# A helical minibinder against a BlaI/MecI/CopY family regulator

The starting design is an 84-residue minibinder that lays its second, third and fourth helices against a BlaI/MecI/CopY family transcriptional regulator from Xanthomonadales. The structures and binding effects described here are all inferred by computation, not observed in experiments.

The target, possibly one domain of the full protein: MLRFRDWSLGELEVAVCNSLWDAGETDVRGMHERIGVPRGIASNTIQSALERLYRKGMLHRRKVSHAFYYAPAMTRAAFAAGVLDGVASALGGGAQPLLAAFVEHAEQIDPAALDQLEALVRSARARSDHKE

The starting binder: SEIYDRVKAKYDELKGEMSPLERSQVEMFLYALENGGPEAAAKMFQVYMVLFPGERSPAQEKAHAIMRDFYRSFREMMLALEAQ

Predicted structure:
């Protein structure tokens, strides 16, 4: 069972993850340049966010010379699908039609992400078919 | 609940100015809140932050701000409770 702290992301943590998904791995300095400087956020605050995400299992890191480089441990779609699966489980089969409609409208997102979200909808449908 | 009523009122006011995707985001948030409670709604909002990080229409931004304020407050409360 995941604790709230293990699945929930703060707004800075989301921004860091989105930067890594969109622009690739980097170290603290690179992330500070990408999102810290434009937002007026100090380098040590960026470092803390990267460390928290690493401890949550959201990021991998590798040491290059004297710095850690961080990369996502999962794709954007896999993360979103995991969170959404938790919602679908909490709501039971009654959420399936709404989830399907949501995914159907999400054609504007990455096609690979859409495939993973559609698999989630199929799984929610199967759970719905086994209730009552 | 107070958050449900605030989001619903803003949505009903502005839904004609939203895309189908933007409407489905708000509708799923409200459904999750009503049927799964604050934690389910928070999870839905997090999905939106991750999947749709880009620009929002002005109408969507108004509804989004209410949901964002809910997410911030709920997350702060839950993290404080887990620190006990």
């Amino acid at each position: 069972m995941l604790r709230f702290r293990d699945w929930s992301l703060g707004e800075l943590e989301v921004a860091v993850c989105n930067s890594l998904w969109d622009a690739g791995e980097t170290d603290v300095r690179g992330m500070h340049e990408r999102i810290g400087v434009p937002r007026g956020i100090a380098s040590n605050t960026i470092q803390s966010a990267l460390e928290r995400l690493y401890r949550k299992g959201m990021l991998h890191r590798r040491k290059v010379s004297h710095a850690f480089y961080y990369a996502p441990a999962m794709t954007r779609a896999a993360f979103a699908a995991g969170v959404l699966d938790g919602v679908a489980s909490a709501l039971g089969g009654g959420a399936q039609p709404l989830l399907a409609a949501f995914v159907e409208h999400a054609e504007q997102i990455d096609p690979a992400a859409l495939d993973q979200l559609e698999a989630l909808v199929r799984s929610a449908r199967a759970r719905s078919d086994h209730k009552e | 609940s107070e958050i449900y009523d605030r989001v619903k009122a803003k949505y009903d006011e502005l839904k004609g100015e939203m895309s189908p995707l933007e409407r489905s985001q708000v509708e799923m948030f409200l459904y999750a809140l009503e049927n799964g409670g604050p934690e389910a709604a928070a999870k839905m909002f997090q999905v939106y932050m991750v999947l749709f990080p880009g620009e929002r229409s002005p109408a969507q931004e108004k509804a989004h701000a209410i949901m964002r304020d809910f997410y911030r407050s709920f997350r702060e409360m839950m993290l404080a409770l887990e620190a006990q």

Binder helix 3 occupies the middle of the interface, against a largely hydrophobic target surface that includes Trp7, Phe79, Ala80, Val83, Leu84 and Val87. Helix 2 follows the target from Leu91 to His105. Helix 4 meets the more polar N-terminal segment, forming salt bridges with target Arg5, Glu11 and Glu13.

Each trial makes one mutation in the incumbent, the best binder so far, and is judged against it.

## Helix 4 and the target's N-terminal segment

The first trial, Leu79Asn, performs on a par with the starting design in silico and is not kept. The leucine rests against target Phe4 and Arg5, which the asparagine only grazes. Hydrogen bonds from binder Arg75 to target Ser8 and from binder Glu82 to target Arg5 also disappear, so this end of the helix seems to tolerate some loosening.

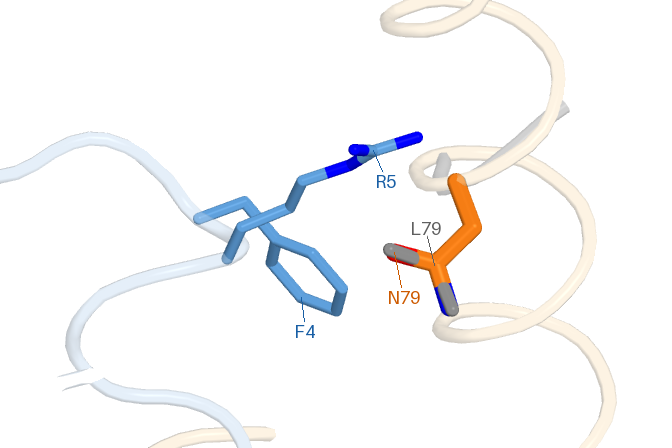
Leu79Asn beside target Phe4 and Arg5, with the old side chain in gray, the new one in orange and target residues in blue. These views use one predicted model apiece and draw its polar contacts as dashes; the text counts only contacts that most of the models share.

Arg75Asn, one turn away, is predicted to destabilize the complex and is discarded. The arginine lies along target Phe4, Leu9 and Gly10, hydrogen-bonds to Ser8 and pairs with Glu13. Asparagine retains only the bond to Ser8, and binder helix 3 also loses contacts with target Trp7 and Ser8. Arginine's reach and charge apparently outweigh any repulsion from nearby target Lys56.

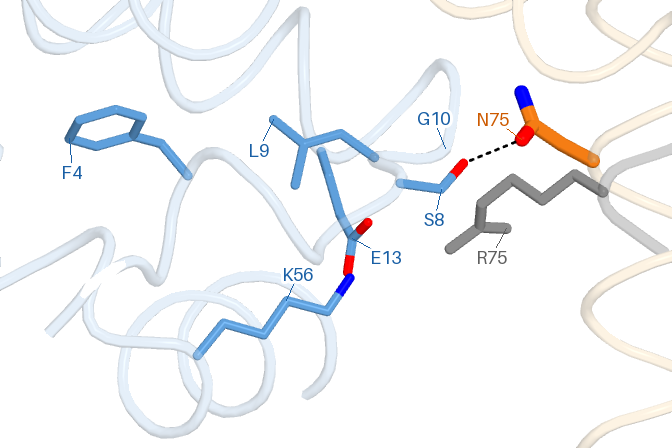
Arg75Asn among target Phe4, Ser8, Leu9, Gly10, Glu13 and Lys56.

## Helix 2 along the target's Leu91 to Gln108 stretch

Leu21Lys leaves predicted stability about where it was, and the starting design remains the incumbent. Both side chains lean on target His105, the lysine presumably using its methylene groups in place of leucine's branched hydrocarbon.

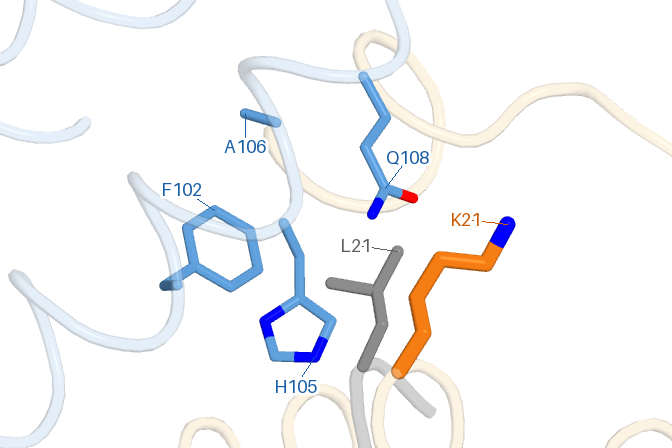
Leu21Lys with target Phe102, His105, Ala106 and Gln108.

Met28Gln outperforms the starting design in silico and becomes the incumbent. Methionine touches target Leu98 and Leu99, whereas glutamine touches Leu98 and Ala101. The effects spread: binder Leu51 gains target Phe102, binder Ala42 gains target Trp7, and binder Tyr31 trades target Ala95 for Pro97, while binder Gln46 loses its hydrogen bond to the target Trp7 backbone. The new amide makes no evident hydrogen bond to the target, so the benefit may come from the way the surrounding interface settles.

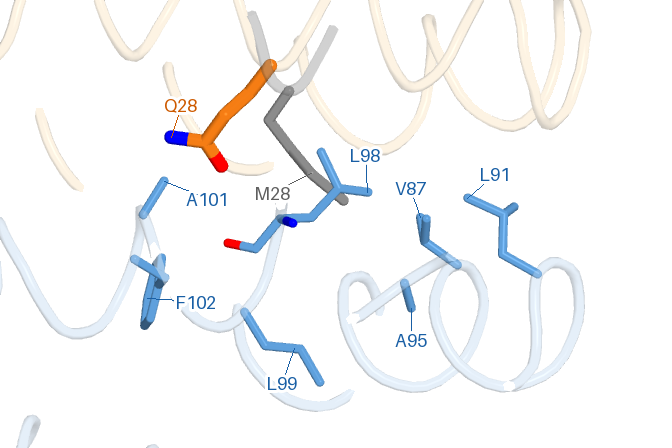
Met28Gln and nearby target residues, including Leu98, Leu99, Ala101 and Phe102.

With Gln28 in place, Leu21Arg makes no appreciable difference to the prediction and is set aside. Leucine in this incumbent touches target His105 and Gln108. Arginine keeps those partners and adds a hydrogen bond to Gln108. Such a bond may bring little when water can satisfy the same groups in the unbound proteins.

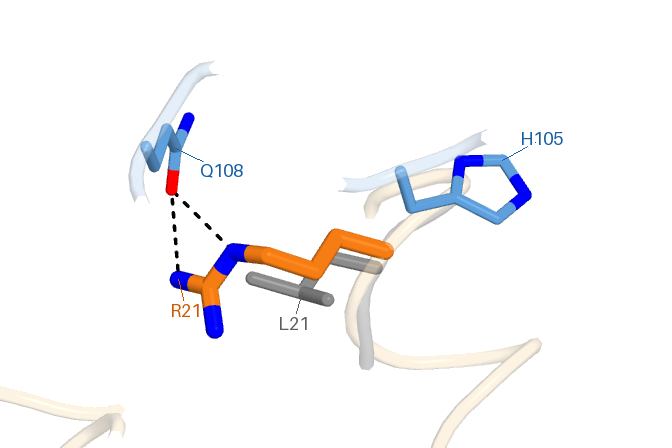
Leu21Arg next to target His105 and Gln108.

Gly36Ser underperforms in silico, so the glycine stays. Glycine only brushes target Leu91, and serine has similarly faint contact with Ala90 and Leu91. Binder Tyr31, however, loses its packing against target Pro97 and Leu98, and hydrogen bonds gained with the target's N-terminal backbone do not compensate. Glycine can adopt backbone angles that are costly for other residues and may help helix 2 end in a suitable shape, though the direct contacts do not establish a cause.

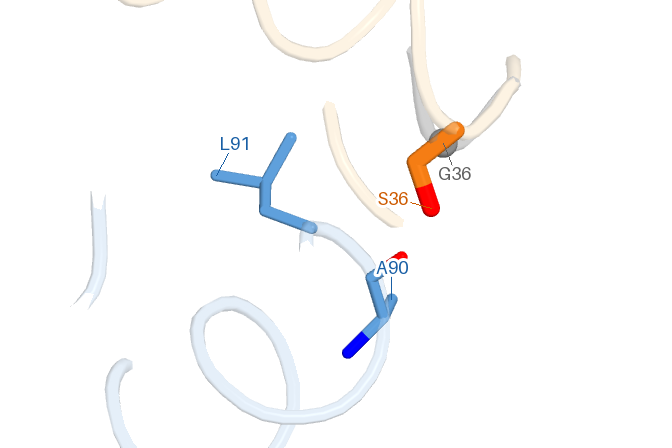
Gly36Ser near target Ala90 and Leu91, with the old binder laid onto the new pose.

## Helix 3 and the surface around target Trp7

Lys43Met is predicted neither to stabilize nor to destabilize the complex, and it is not adopted. Lysine already lies against target Trp7, Val83 and Val87. Methionine adds Gly86 to these, while binder Glu39 and Ala42 lose touch with target Trp7. The nonpolar stem of lysine probably supplies what this site needs.

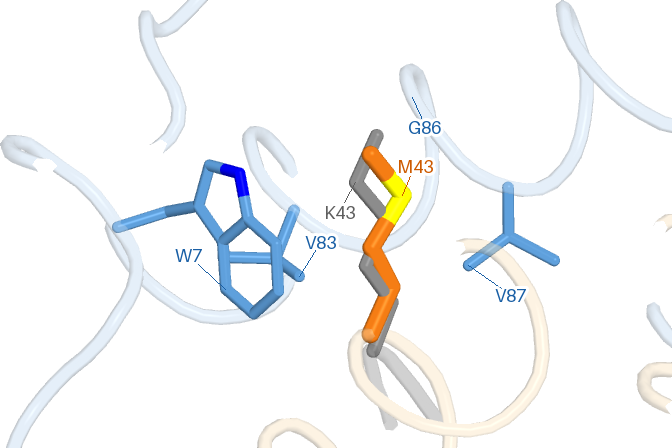
Lys43Met against target Trp7, Val83, Gly86 and Val87.

Gln46Leu is predicted to stabilize the complex and joins Gln28 in the new incumbent. Glutamine sits among target Trp7, Leu9 and Phe79 and hydrogen-bonds to the Leu9 backbone. Leucine gives up that bond, keeps the neighbours and also reaches target Val83. Farther off, binder Glu82 gains hydrogen bonds to the backbone of target Phe4 and Arg5. A likely explanation is that this aromatic and aliphatic pocket suits a hydrocarbon better than an amide, which must shed water to enter it.

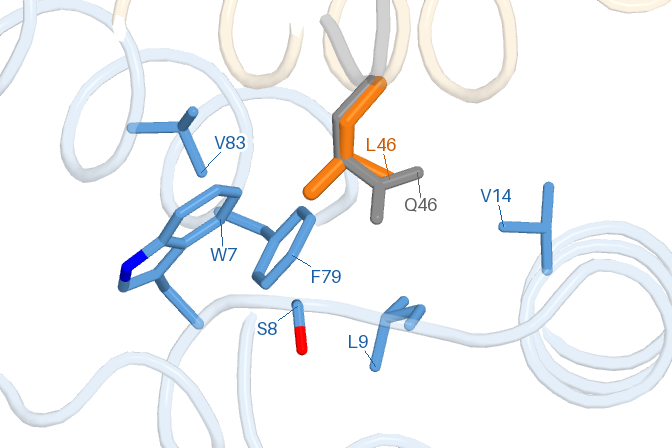
Gln46Leu surrounded by target Trp7, Ser8, Leu9, Val14, Phe79 and Val83.

## The margins of helices 4 and 2

Asp69Glu runs level with the incumbent in silico and is not carried forward. Neither acid makes lasting contact with the target, so adding a methylene group while keeping the charge plausibly matters little.

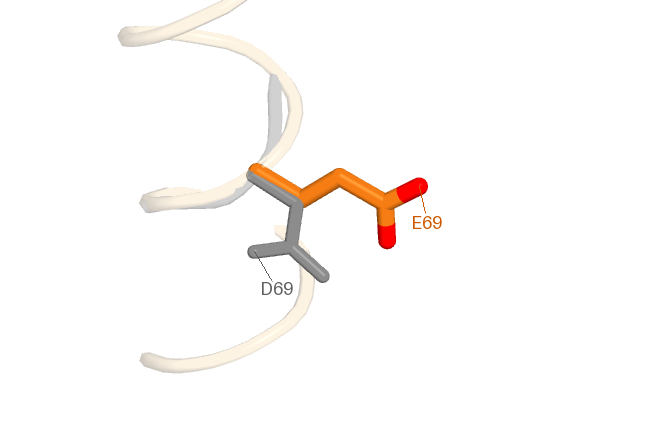
Asp69Glu, with no target residue close enough to be drawn.

For His64Trp, the prediction is again essentially unchanged, and histidine is retained. Neither ring engages the target steadily. The larger aromatic surface appears to have no partner to cover.

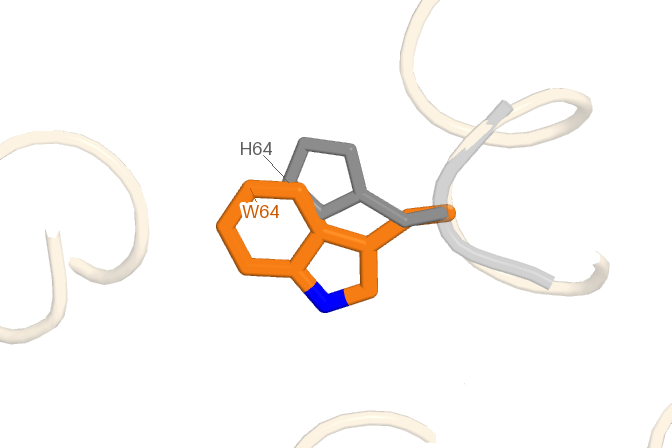
His64Trp, at a position with no target residue near enough to show.

Asn35Glu is neutral in silico, leaving the incumbent as it is. Asparagine scarcely reaches target Leu91, while the longer glutamate rests against it. Any benefit from that contact may be offset by bringing a charge close to a hydrophobic side chain.

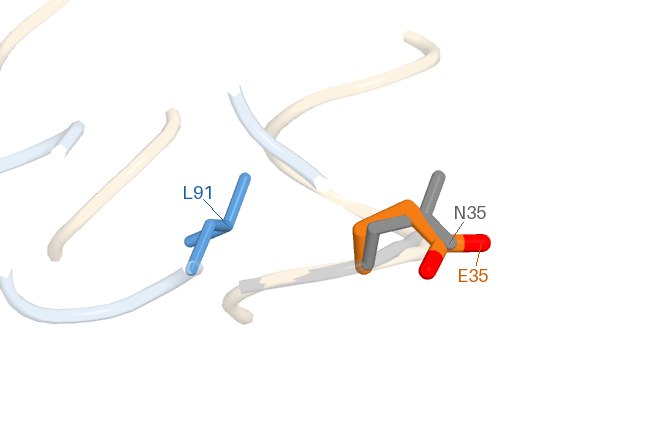
Asn35Glu alongside target Leu91.

## The interface at target Ala80 and Leu9

Leu51Gln is predicted to destabilize the complex severely and is rejected. Leucine, at the end of helix 3, spans target Ala80 and Phe102. With glutamine, the binder cannot be placed reliably on the target, so its new contacts are unknown. The earlier geometry suggests that a polar amide is poorly suited to bridging these nonpolar groups.

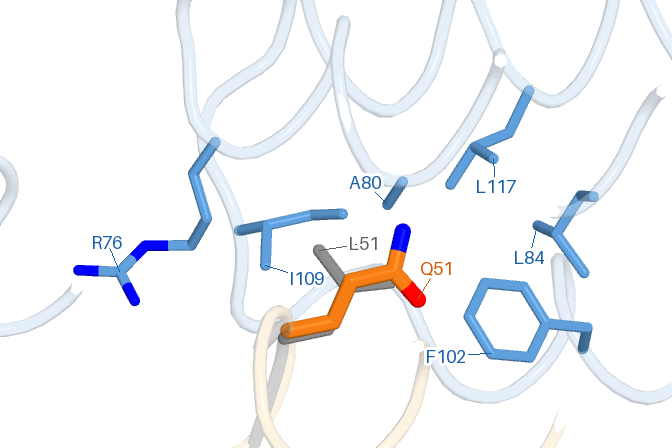
Leu51Gln laid onto the earlier design's pose, with target Arg76, Ala80, Leu84, Phe102, Ile109 and Leu117.

Tyr71Met underperforms the incumbent in silico by a wide margin and is also dropped. Tyrosine hydrogen-bonds to the backbone of target Leu9, whereas methionine finds no consistent partner. The binder shifts its position, and its Arg75 no longer packs against target Ser8. The tyrosine's hydroxyl, held out on a rigid ring, may fix the alignment of helix 4, although this mutation cannot separate the role of the hydroxyl from that of the ring.

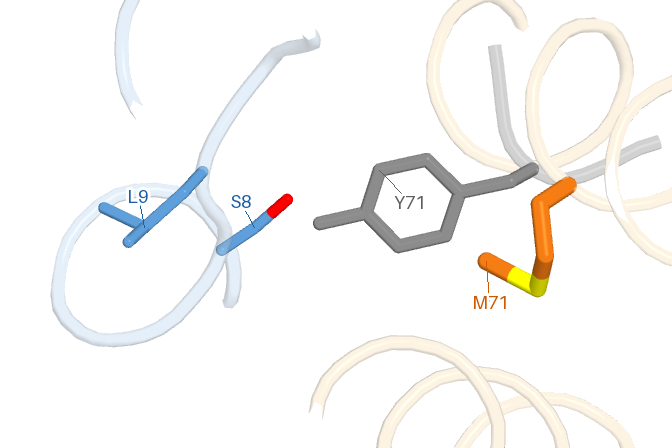
Tyr71Met near target Ser8 and Leu9.

Leu46Ser is predicted to destabilize the complex, so leucine remains. Of the target pocket formed by Trp7, Leu9, Phe79 and Val83, serine touches only Trp7. Binder Glu82 also loses its hydrogen bonds to the backbone of target Phe4 and Arg5. Leucine has now fared better than both a long and a short polar residue here, which supports the inference that the pocket needs nonpolar bulk.

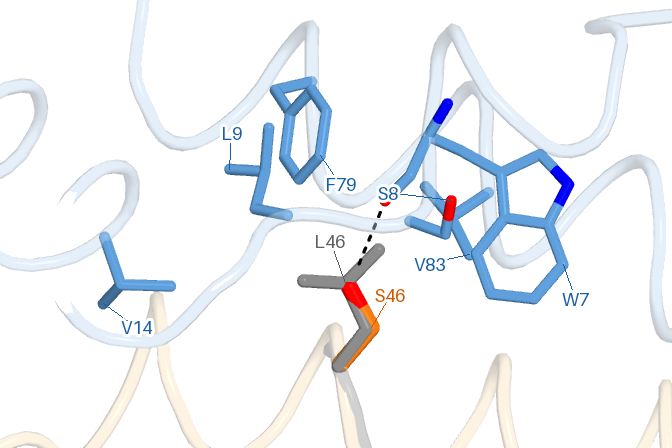
Leu46Ser amid target Trp7, Ser8, Leu9, Val14, Phe79 and Val83.

## The contacts at target His105 and Val87

Leu21Gln roughly matches the incumbent in silico and does not replace it. Glutamine lies against target His105 and Gln108, as leucine does. Together with the lysine and arginine results, this suggests that the position accepts medium or long side chains of quite different polarity.

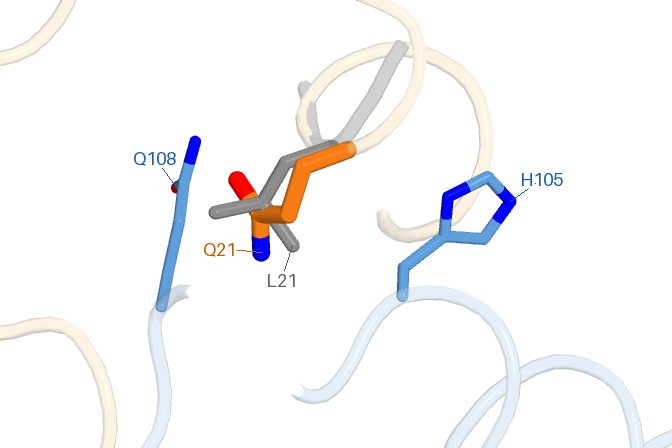
Leu21Gln beside target His105 and Gln108.

Lys43Met, now tried with Leu46 one turn away, again has no clear effect on predicted stability, and lysine stays. Methionine once more preserves the contacts with target Trp7, Val83 and Val87 and adds Gly86. A more hydrophobic neighbour does not seem to alter the tolerance of this site.

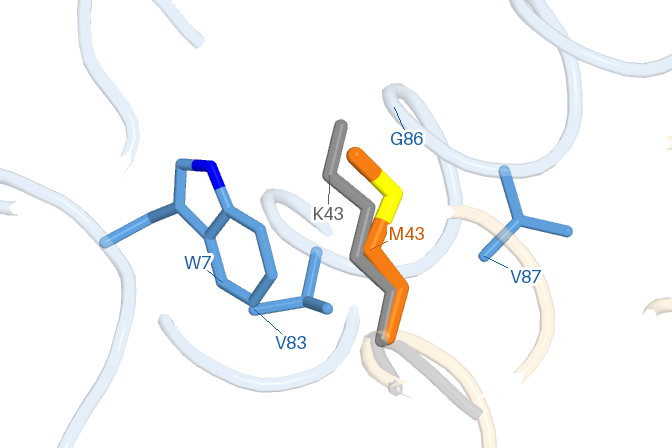
Lys43Met in the Leu46 binder, with target Trp7, Val83, Gly86 and Val87.

## The interface as a whole

The best design overall carries Met28Gln and Gln46Leu. It outperforms the starting design in silico, and its interface is predicted with confidence.

The final binder: SEIYDRVKAKYDELKGEMSPLERSQVEQFLYALENGGPEAAAKMFLVYMVLFPGERSPAQEKAHAIMRDFYRSFREMMLALEAQ

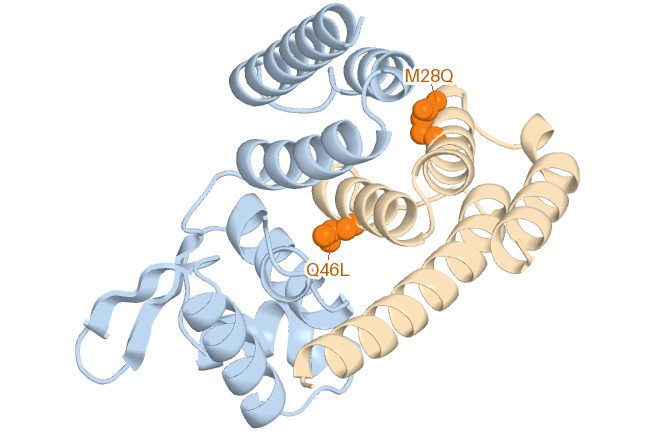
The whole final complex, with the target in pale blue, the binder in pale orange and the side chains changed by Met28Gln and Gln46Leu as orange spheres.

The predictions favor a binder with a nonpolar centre and well-placed polar groups beside it. On helix 3, that means leucine at position 46 to fill the pocket of target Trp7, Leu9, Phe79 and Val83, and leucine at 51 to bridge target Ala80 and Phe102. On helix 4, they favor tyrosine at 71, bonded to the target Leu9 backbone, and arginine at 75, long enough to cover the N-terminal segment and pair with target Glu13. On helix 2, they prefer glutamine to methionine at 28 and glycine to serine at 36.

Binder positions 21, 35, 43, 64, 69 and 79 tolerate the substitutions tried, but an added contact or hydrogen bond among them brings no predicted gain. The changes to avoid are polar residues at 46, a short neutral side chain at 75, serine at 36 and, most of all, a polar replacement for Leu51 or the loss of Tyr71.